The target is the ferredoxin subunit of a bacterial non-heme iron oxygenase: MARFVKVADVGEVPPGTVKLVFVEGFPVALYNVEGQVYATDDTCTHDEASMSEGKLTGPVIKCYLHGAEYDVRTGKVLRMPAVAPLNTHAVKVEGKEIWVSLDGQGQGGGSL

The starting binder is a nanobody, numbered sequentially rather than by an antibody scheme: EVQLVESGGGLVQAGGSLRLSCVASGITVSGRNMAWYRQPPGNERDWVATIVGKVGYYADSVKGRFTVSRDNAKNTLYLQMNSLEPEDTATYYCWDFNTKIWGQGTLVTVSS

A model of the two together, with the target as the first chain:
Amino acid sequence: MARFVKVADVGEVPPGTVKLVFVEGFPVALYNVEGQVYATDDTCTHDEASMSEGKLTGPVIKCYLHGAEYDVRTGKVLRMPAVAPLNTHAVKVEGKEIWVSLDGQGQGGGSL
Amino acid sequence: EVQLVESGGGLVQAGGSLRLSCVASGITVSGRNMAWYRQPPGNERDWVATIVGKVGYYADSVKGRFTVSRDNAKNTLYLQMNSLEPEDTATYYCWDFNTKIWGQGTLVTVSS
């Protein structure tokens, strides 16, 4: 079974907002897109800025530093200067609680 | 090649202070999400602190005593450890969330 960690209550992430959370010290951005919650790494793949400090418009997160844009549902790059996608993470909502799993995330040797 | 080299560990009496350094090469520490972890003898590696932008985040066990910071001119991440307790005894590791590499660690021993 995937290991899920509680990171927030649903009320902490209103629609159209992004929130920084930590999964065992690992920074993750949560996005509420019209009642659906998605998760990606918090680090912009272009300039390493915090994605949770960016602007969310629909499913598109815009990095505040150089304006890279990503689809938060898939991590796909939508606008240069980014070329690498954001890693996405599994999200589970149980009642009013948001849970995130990092299973499969970052397996290239450096995982905690 | 990316390298992280920790230093500043040693033996200190309870109540004392140490500042750990993590010198990076092959990456720039400015703006990166980076962290300190520690591994107590015979135990798993635990999260200590993460820096996101200019803001530090801390495990409950170290809040108010430890401060994470960086010096961009020296390309160095720091962990200032005050009011040290025997429970802080561990090998301390620097971590970069983007490249997912560890340093070799620096041992901190806190005697009672």
């Amino acid at each position: 079974m995937a290991r899920f960690v509680k990171v927030a209550d649903v009320g902490e992430v209103p629609p159209g907002t992004v929130k920084l959370v930590f999964v065992e010290g690992f920074p993750v951005a949560l996005y509420n897109v019209e009642g659906q919650v998605y998760a990606t790494d918090d680090t912009c793949t272009h300039d390493e800025a915090s994605m949770s400090e960016g602007k969310l418009t629909g499913p598109v997160i815009k990095c505040y530093l150089h304006g890279a844009e990503y689809d938060v549902r898939t991590g796909k790059v939508l606008r240069m200067p980014a070329v690498a996608p954001l890693n996405t993470h599994a999200v589970k909502v149980e009642g009013k609680e948001i849970w995130v799993s990092l299973d499969g995330q970052g397996q290239g040797g450096g995982s905690l | 090649e990316v390298q992280l080299v920790e230093s500043g560990g040693g033996l200190v009496q309870a109540g004392g202070s140490l500042r750990l350094s993590c010198v990076a090469s092959g990456i720039t520490v400015s703006g990166r999400n980076m962290a300190w972890y520690r591994q107590p003898p015979g135990n798993e590696r635990d999260w200590v602190a993460t820096i996101v932008g200019k803001v530090g985040y801390y495990a409950d066990s170290v809040k108010g005593r430890f401060t994470v910071s960086r010096d961009n001119a020296k390309n160095t991440l720091y962990l200032q450890m005050n009011s040290l307790e025997p429970e802080d005894t561990a090998t301390y590791y620097c971590w970069d969330f983007n490249t997912k590499i560890w340093g070799q660690g620096t041992l901190v021993t806190v005697s009672s």

The site on the target comprises Leu20, Phe22, Phe26 and Pro27 in strands, Glu53 in a helix, and Glu24, Gly25, Asp42, Thr43, Glu48, Ala49, Ser50, Tyr64 and Leu65 in loops. All structures and outcomes here are computed, with no experimental confirmation. Each mutant is made from the best design so far, initially the starting nanobody, and compared with it.

Would Thr50Phe, in CDR2, likely compromise the binder's hold on the target? Yes, the predicted hold weakens, so threonine stays. A small hydroxyl-bearing side chain becomes a bulky ring, but neither this mutant nor the starting design can be placed reliably on the target, so contacts cannot explain the loss.

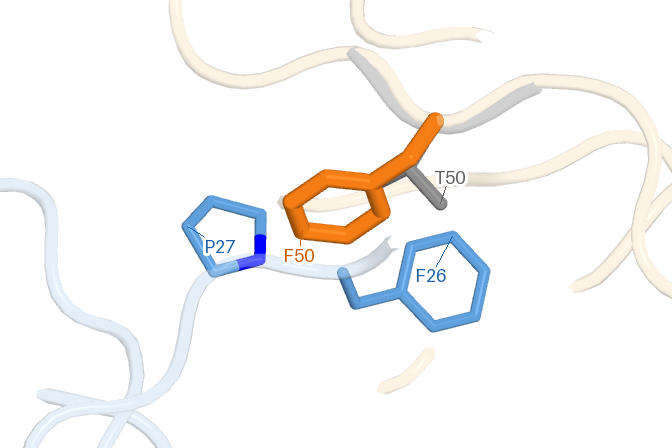
Thr50Phe near target Phe26 and Pro27, with the old binder laid onto the new pose, the old side chain gray, the new one orange and target residues blue. Each close-up shows one of several predicted models, with close polar atoms joined by dashes; the text follows the consensus of the predictions, so the two can differ.

Is predicted binding lower or higher after Lys100Thr, in CDR3? Neither; it is essentially the same. Removing this positive charge leaves the binder's placement uncertain, and the mutation is not kept.

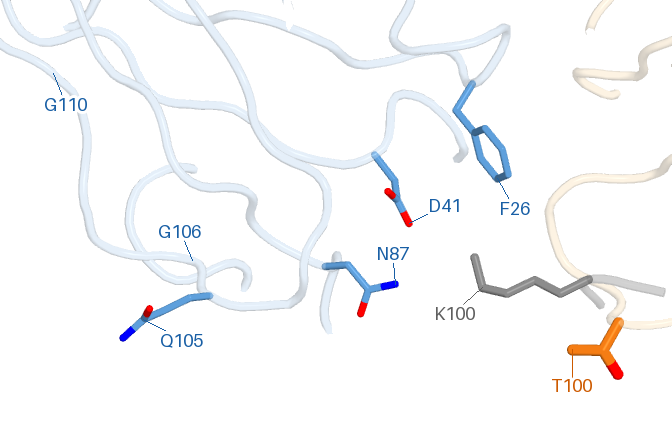
Lys100Thr, shown with target Phe26, Asp41 and Asn87.

Does Arg32Gly, in CDR1, weaken or strengthen binding? Neither; the prediction is steady. Glycine removes the side chain and allows more backbone freedom, but there is no dependable interface in which to judge either effect. Arginine stays.

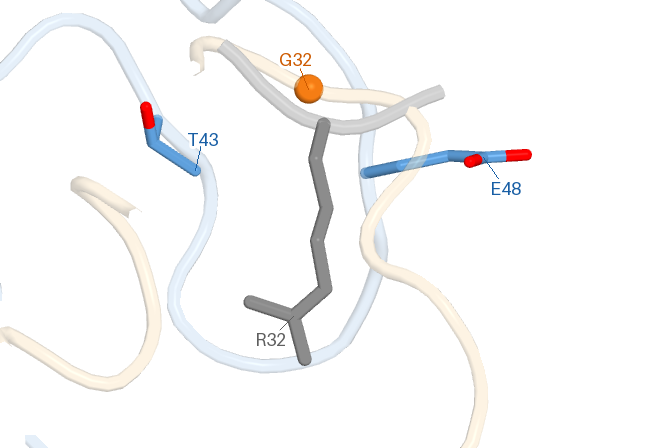
Arg32Gly, shown with target Thr43 and Glu48.

Does Lys100Leu reduce binding? No, modelled binding holds. A hydrophobic side chain here does no more than threonine did to settle the binder on the target, and lysine remains.

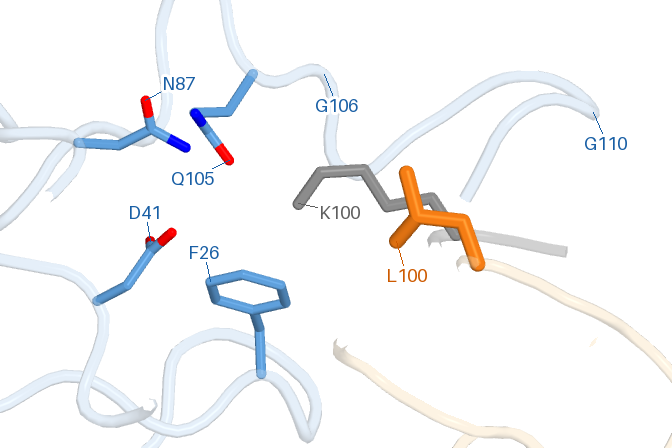
Lys100Leu, shown with target Phe26, Asp41 and Asn87.

If Gly31Ser/Thr50Asn were made, in CDR1 and CDR2, would you expect a stronger or weaker binder? Weaker, by the prediction, and the pair is dropped. The binding geometry is still unresolved. Both mutants that replace binder Thr50 have lost ground, which hints that threonine suits the position, though Ser31 may contribute here.

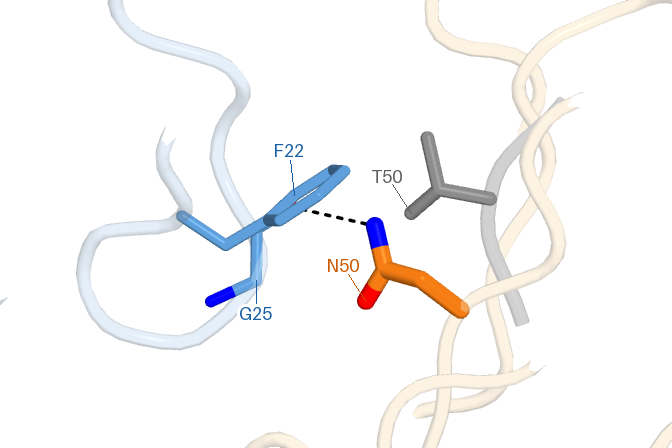
Thr50Asn, shown with target Phe22 and Gly25.

Would Gly31Arg/Lys100Glu likely compromise the hold? Unlikely; the computed hold stays about the same. Adding a positive charge to CDR1 and reversing one in CDR3 yields no trustworthy placement, and neither mutation is kept.

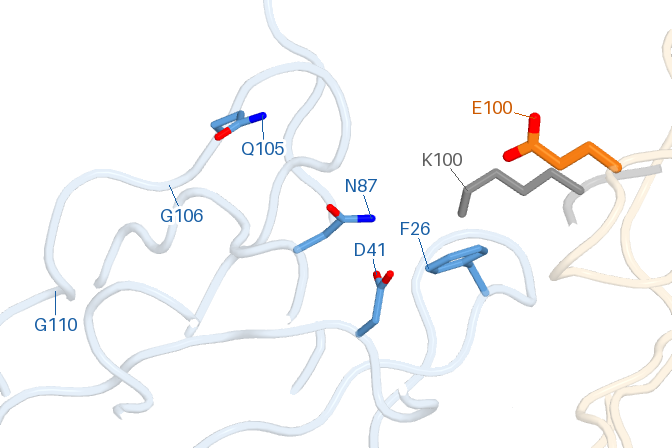
Lys100Glu, shown with target Phe26, Asp41 and Asn87.

Is predicted binding lower or higher after Thr28Asp/Lys100Pro? Essentially the same. An acid in CDR1 and a backbone-restraining proline in CDR3 leave the docking undecided. The starting nanobody remains the best design so far.

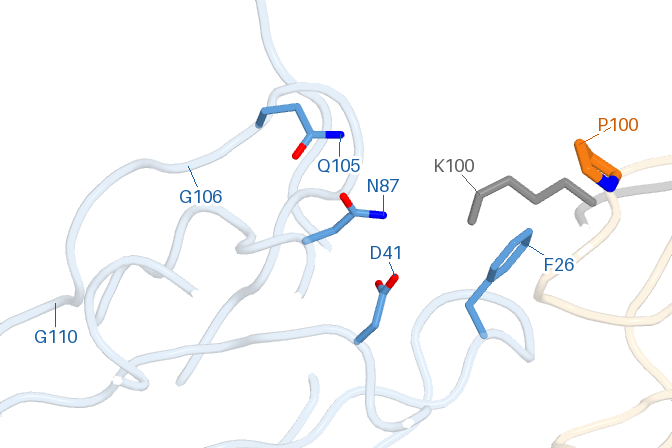
Lys100Pro, shown with target Phe26, Asp41 and Asn87.

Does Gly53Arg, in CDR2, weaken or strengthen binding? It strengthens predicted binding, and the mutant becomes the best design so far. The binder now takes a defined position, with its Arg53 forming a salt bridge to target Glu53 while lying against and hydrogen bonding to target Tyr64. Arginine offers reach and a flat, positively charged tip, which plausibly provide an anchor that glycine could not.

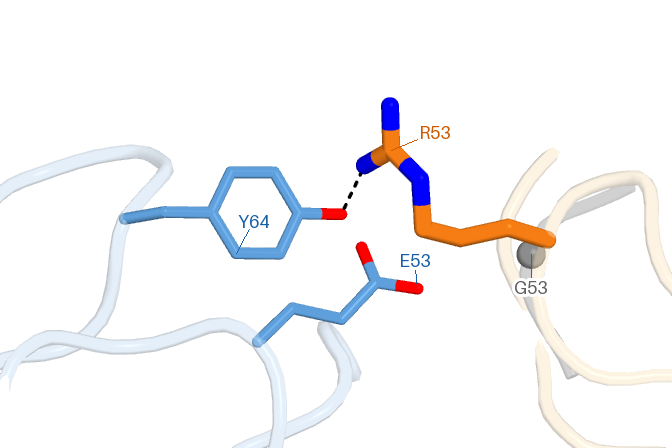
Gly53Arg, shown with target Glu53 and Tyr64.

Does Arg32Lys reduce binding? No, predicted binding holds, and the mutation is not adopted. Either side chain rests against target Glu48 and forms a salt bridge with it. The binder repositions, gaining hydrogen bonds between its Asn33 backbone and that of Glu48, and from its Asn98 to the backbone of target Cys44. It also brings its Asp96 near Glu48, so repulsion may offset those gains.

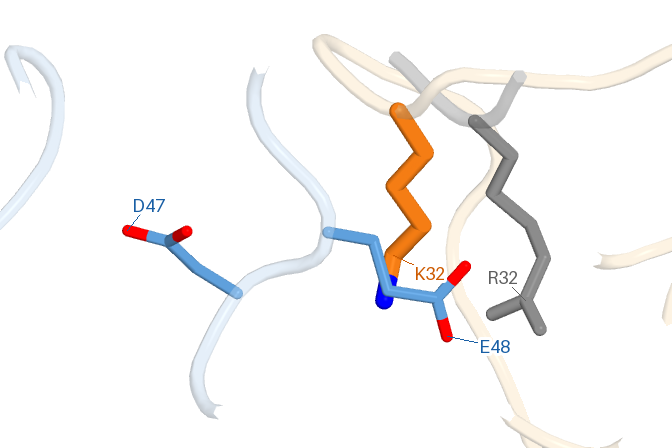
Arg32Lys, shown with target Asp47 and Glu48.

If Asn33Gln/Val52Tyr were made, in CDR1 and CDR2, would you expect a stronger or weaker binder? Weaker in the model, so both are discarded. Binder Asn33 had hydrogen bonded to target Thr43, and binder Val52 had nestled against target Leu20 and Phe22. The mutant has no reliable placement. Either larger side chain might crowd the interface, but their effects cannot be separated.

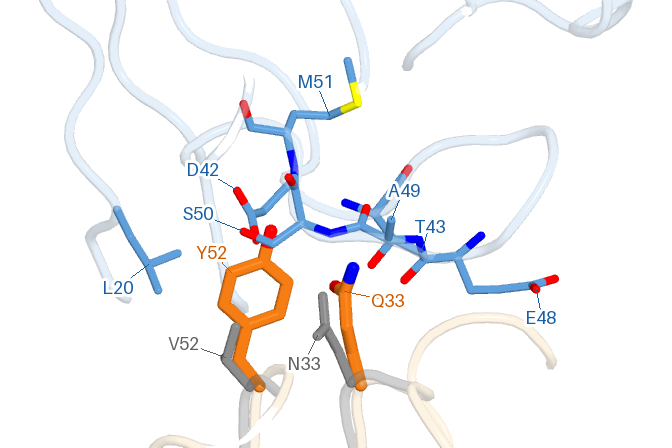
Asn33Gln/Val52Tyr laid onto the earlier pose, with target Leu20, Asp42, Thr43 and Ser50.

Would Asn33Tyr/Arg53Phe likely compromise the hold? Yes, the predicted hold loosens, and the pair is rejected. The binder again lacks a settled position. Phenylalanine cannot reproduce arginine's salt bridge to target Glu53 or its hydrogen bond to target Tyr64, and tyrosine may be too large where asparagine met target Thr43. Either could be responsible.

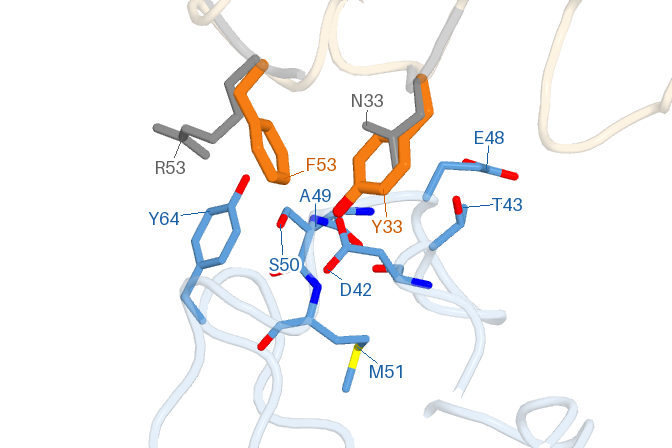
Asn33Tyr/Arg53Phe laid onto the earlier pose, with target Asp42, Thr43 and Tyr64.

Is predicted binding lower or higher after Asn33His? Higher, making this the best design so far. Asparagine's hydrogen bond to target Thr43 gives way to one with target Asp42, and the histidine fits against target Pro27, Asp42, Thr43 and Ser50. A compact polar ring seems well suited to this spot, since it can fill space and still donate a hydrogen bond.

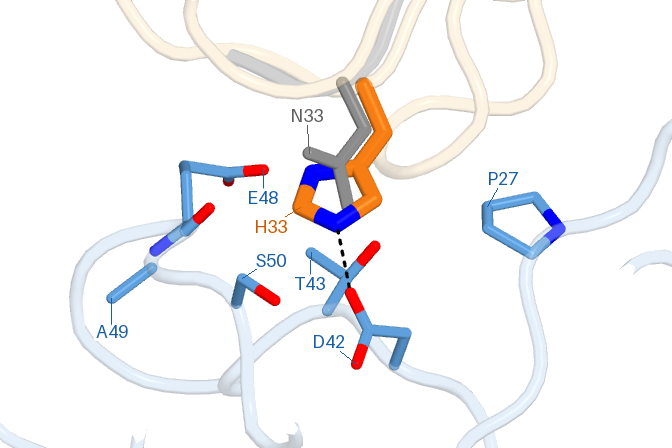
Asn33His, shown with target Pro27, Asp42, Thr43 and Ser50.

Does Gly31Arg/Arg32Lys weaken or strengthen binding? It strengthens modelled binding, and both mutations are carried forward. Binder Gly31 only grazed target Glu48, and arginine just brushes Glu48 and target Tyr64 and Leu65. Binder Lys32 preserves the salt bridge to Glu48, while binder His33 sits less closely against target Asp42. These contacts do little to explain the gain. Extra positive charge near an acidic surface may help, but Arg32Lys alone was neutral in an earlier design, and neither mutation is isolated in this one.

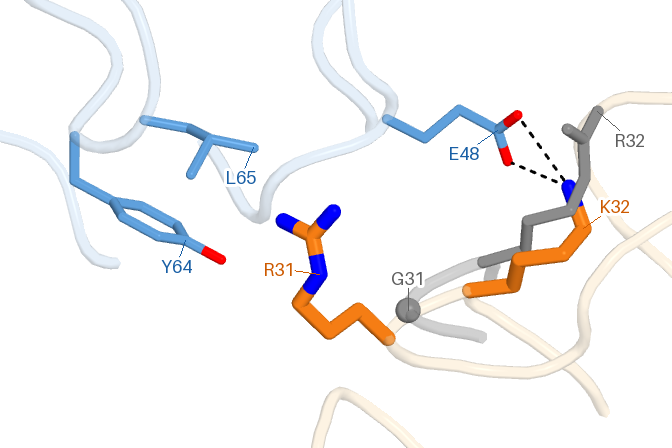
Gly31Arg/Arg32Lys, shown with target Glu48, Tyr64 and Leu65.

Does Thr50Ser/Phe97Asp, in CDR2 and CDR3, reduce binding? Yes, predicted binding falls sharply, and neither is kept. Binder Thr50 had touched target Phe22 and hydrogen bonded to the backbone of target Gly25, while binder Phe97 covered target Gly25, Phe26 and Pro27. The mutant cannot be docked with confidence. Putting a charge against that nonpolar patch is probably costly, though losing threonine's methyl group may also matter.

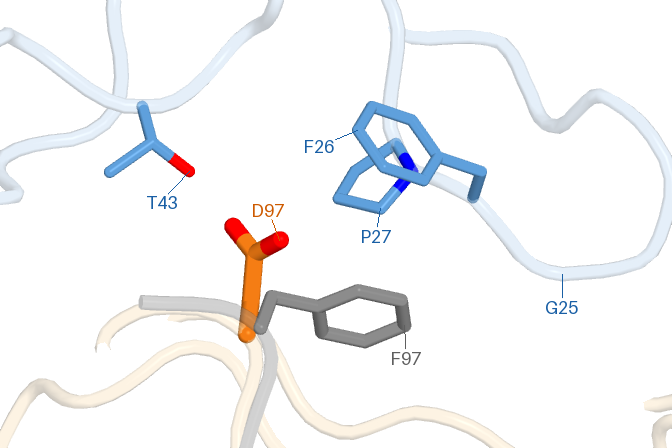
Phe97Asp laid onto the earlier pose, with target Gly25, Phe26 and Pro27.

If His33Tyr/Arg53Lys were made, would you expect a stronger or weaker binder? Much weaker, as predicted, so the pair is set aside. Binder His33 had hydrogen bonded to target Asp42 and the backbone of target Glu48, and binder Arg53 had engaged target Glu53 and Tyr64. No dependable arrangement survives. Lysine keeps the charge but lacks arginine's broad tip, and tyrosine may overfill histidine's space; the blame cannot be divided.

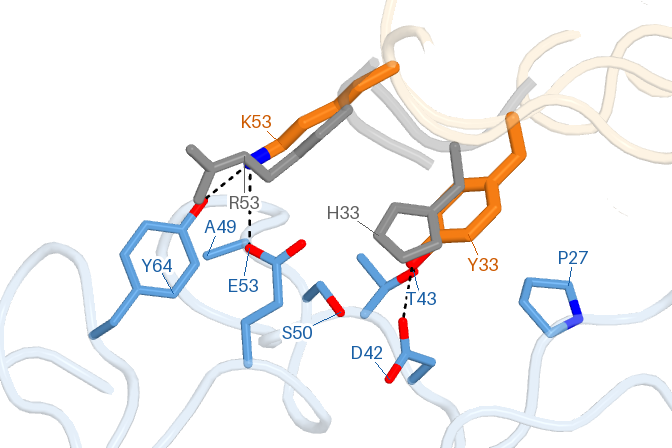
His33Tyr/Arg53Lys, shown with target Pro27, Asp42, Glu53 and Tyr64.

Would His33Lys/Arg53Asn likely compromise the hold? Yes, the computed hold weakens, and both are dropped. Binder Lys33 looks well accommodated, forming a salt bridge with target Asp42 and hydrogen bonds to target Thr43, Ser50 and the Glu48 backbone. Binder Asp96 also no longer crowds Glu48. However, binder Asn53 makes no lasting contact, forfeiting the links to target Glu53 and Tyr64. That loss is the likelier cause, though it is not tested alone.

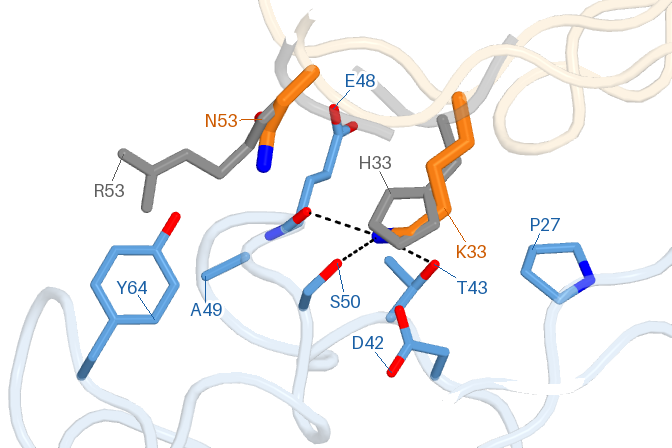
His33Lys/Arg53Asn, shown with target Asp42, Thr43, Ser50 and Tyr64.

Is predicted binding lower or higher after Phe97Ile/Asn98Ala, both in CDR3? Higher, and this becomes the best design so far. Isoleucine gives up contact with target Gly25 but stays against target Phe26 and Pro27, and binder Trp95 now reaches Phe26 too. Alanine still touches target Glu48, without asparagine's hydrogen bond. The smaller side chains may let the loop seat better on the nonpolar patch, but the credit belongs to the pair.

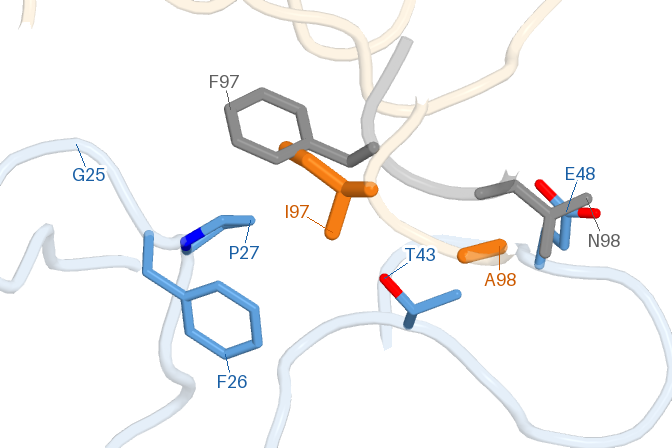
Phe97Ile/Asn98Ala, shown with target Phe26, Pro27 and Glu48.

Does Tyr57Lys, in CDR2, weaken or strengthen binding? It greatly weakens predicted binding, so tyrosine stays. The ring lay across target Leu20 and Phe22, whereas lysine meets only Phe22. Although binder Val52 gains contact with target Pro27, binder Trp47 leaves Phe22, and binder His33 and Tyr37 lose their hydrogen bonds to the backbones of target Glu48 and Glu24, respectively. A flexible, charged chain appears to be a poor cover for this hydrophobic surface, with effects that spread across the interface.

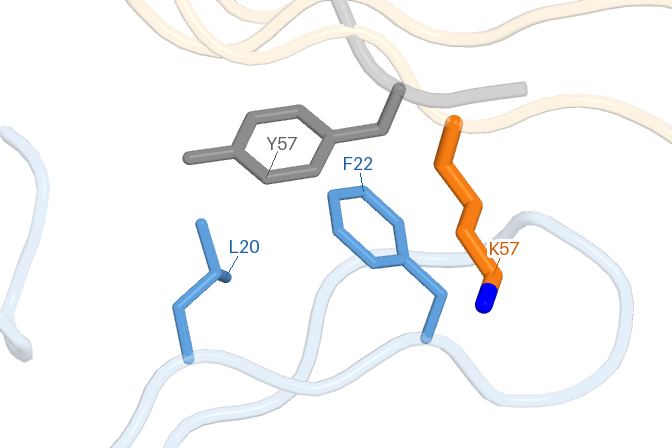
Tyr57Lys, shown with target Leu20 and Phe22.

Does His33Asn/Arg53Leu reduce binding? Yes, by a large predicted margin, and the pair is discarded. The binder moves on the target. Its Asn33 touches target Phe26 instead of hydrogen bonding to target Asp42 and Glu48, and its Leu53 merely skims Glu48, with no salt bridge to target Glu53. Binder Asp96 is no longer beside Glu48, but any relief seems small next to undoing two earlier gains together.

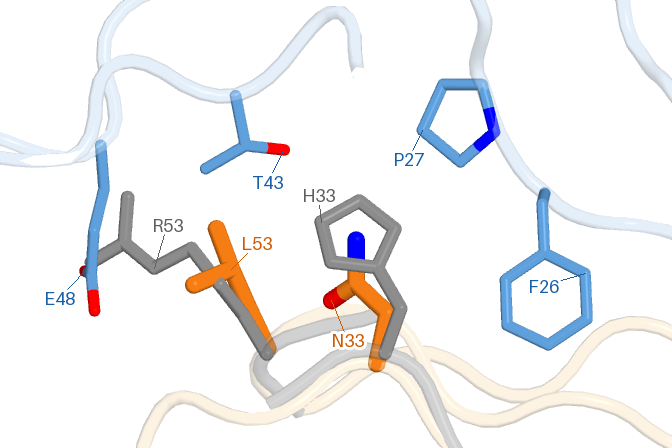
His33Asn/Arg53Leu, with the old binder laid onto the new pose, near target Phe26, Pro27, Thr43 and Glu48.

The best design overall carries Gly31Arg/Arg32Lys/Asn33His/Gly53Arg/Phe97Ile/Asn98Ala. It is predicted to bind far better than the starting nanobody, with moderate confidence in its interface.

Its sequence is: EVQLVESGGGLVQAGGSLRLSCVASGITVSRKHMAWYRQPPGNERDWVATIVRKVGYYADSVKGRFTVSRDNAKNTLYLQMNSLEPEDTATYYCWDIATKIWGQGTLVTVSS

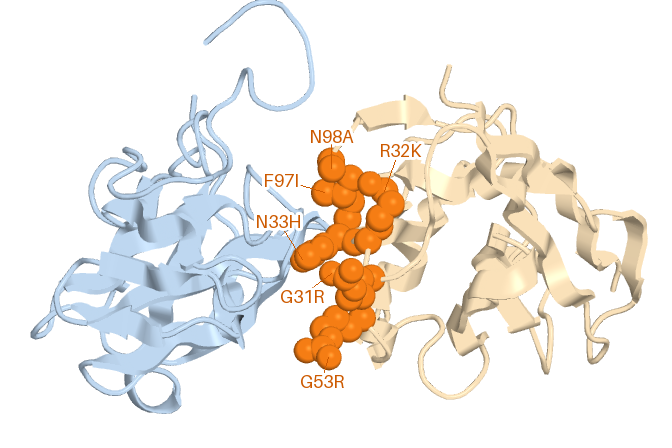
The final complex, with the target pale blue, the binder pale orange and side chains that differ from the start as orange spheres.

Against this target, the predictions favor nonpolar cover for the strands and well-placed positive or hydrogen-bonding groups for the acidic residues. Target Leu20 and Phe22 suit an aromatic ring at binder position 57 beside a compact Val52. Binder Thr50 and framework Trp47 add contact with Phe22, while Thr50 and framework Tyr37 hydrogen bond to the backbones of target Gly25 and Glu24, respectively. Target Phe26 and Pro27 suit a hydrophobic residue at binder position 97, best as isoleucine paired with Ala98 and supported by Trp95.

On the polar side, the predictions favor binder Arg53 for target Glu53, binder His33 for target Asp42 and the Glu48 backbone, and a positive charge at binder position 32 for the Glu48 side chain, best as lysine alongside Arg31. They argue against charges at binder positions 57 and 97, bulk at 33 or 52, and replacing Thr50 or Arg53, although most of that evidence comes from paired mutations. Binder Asp96 remains close to target Glu48, a possible repulsion that no mutant tests directly.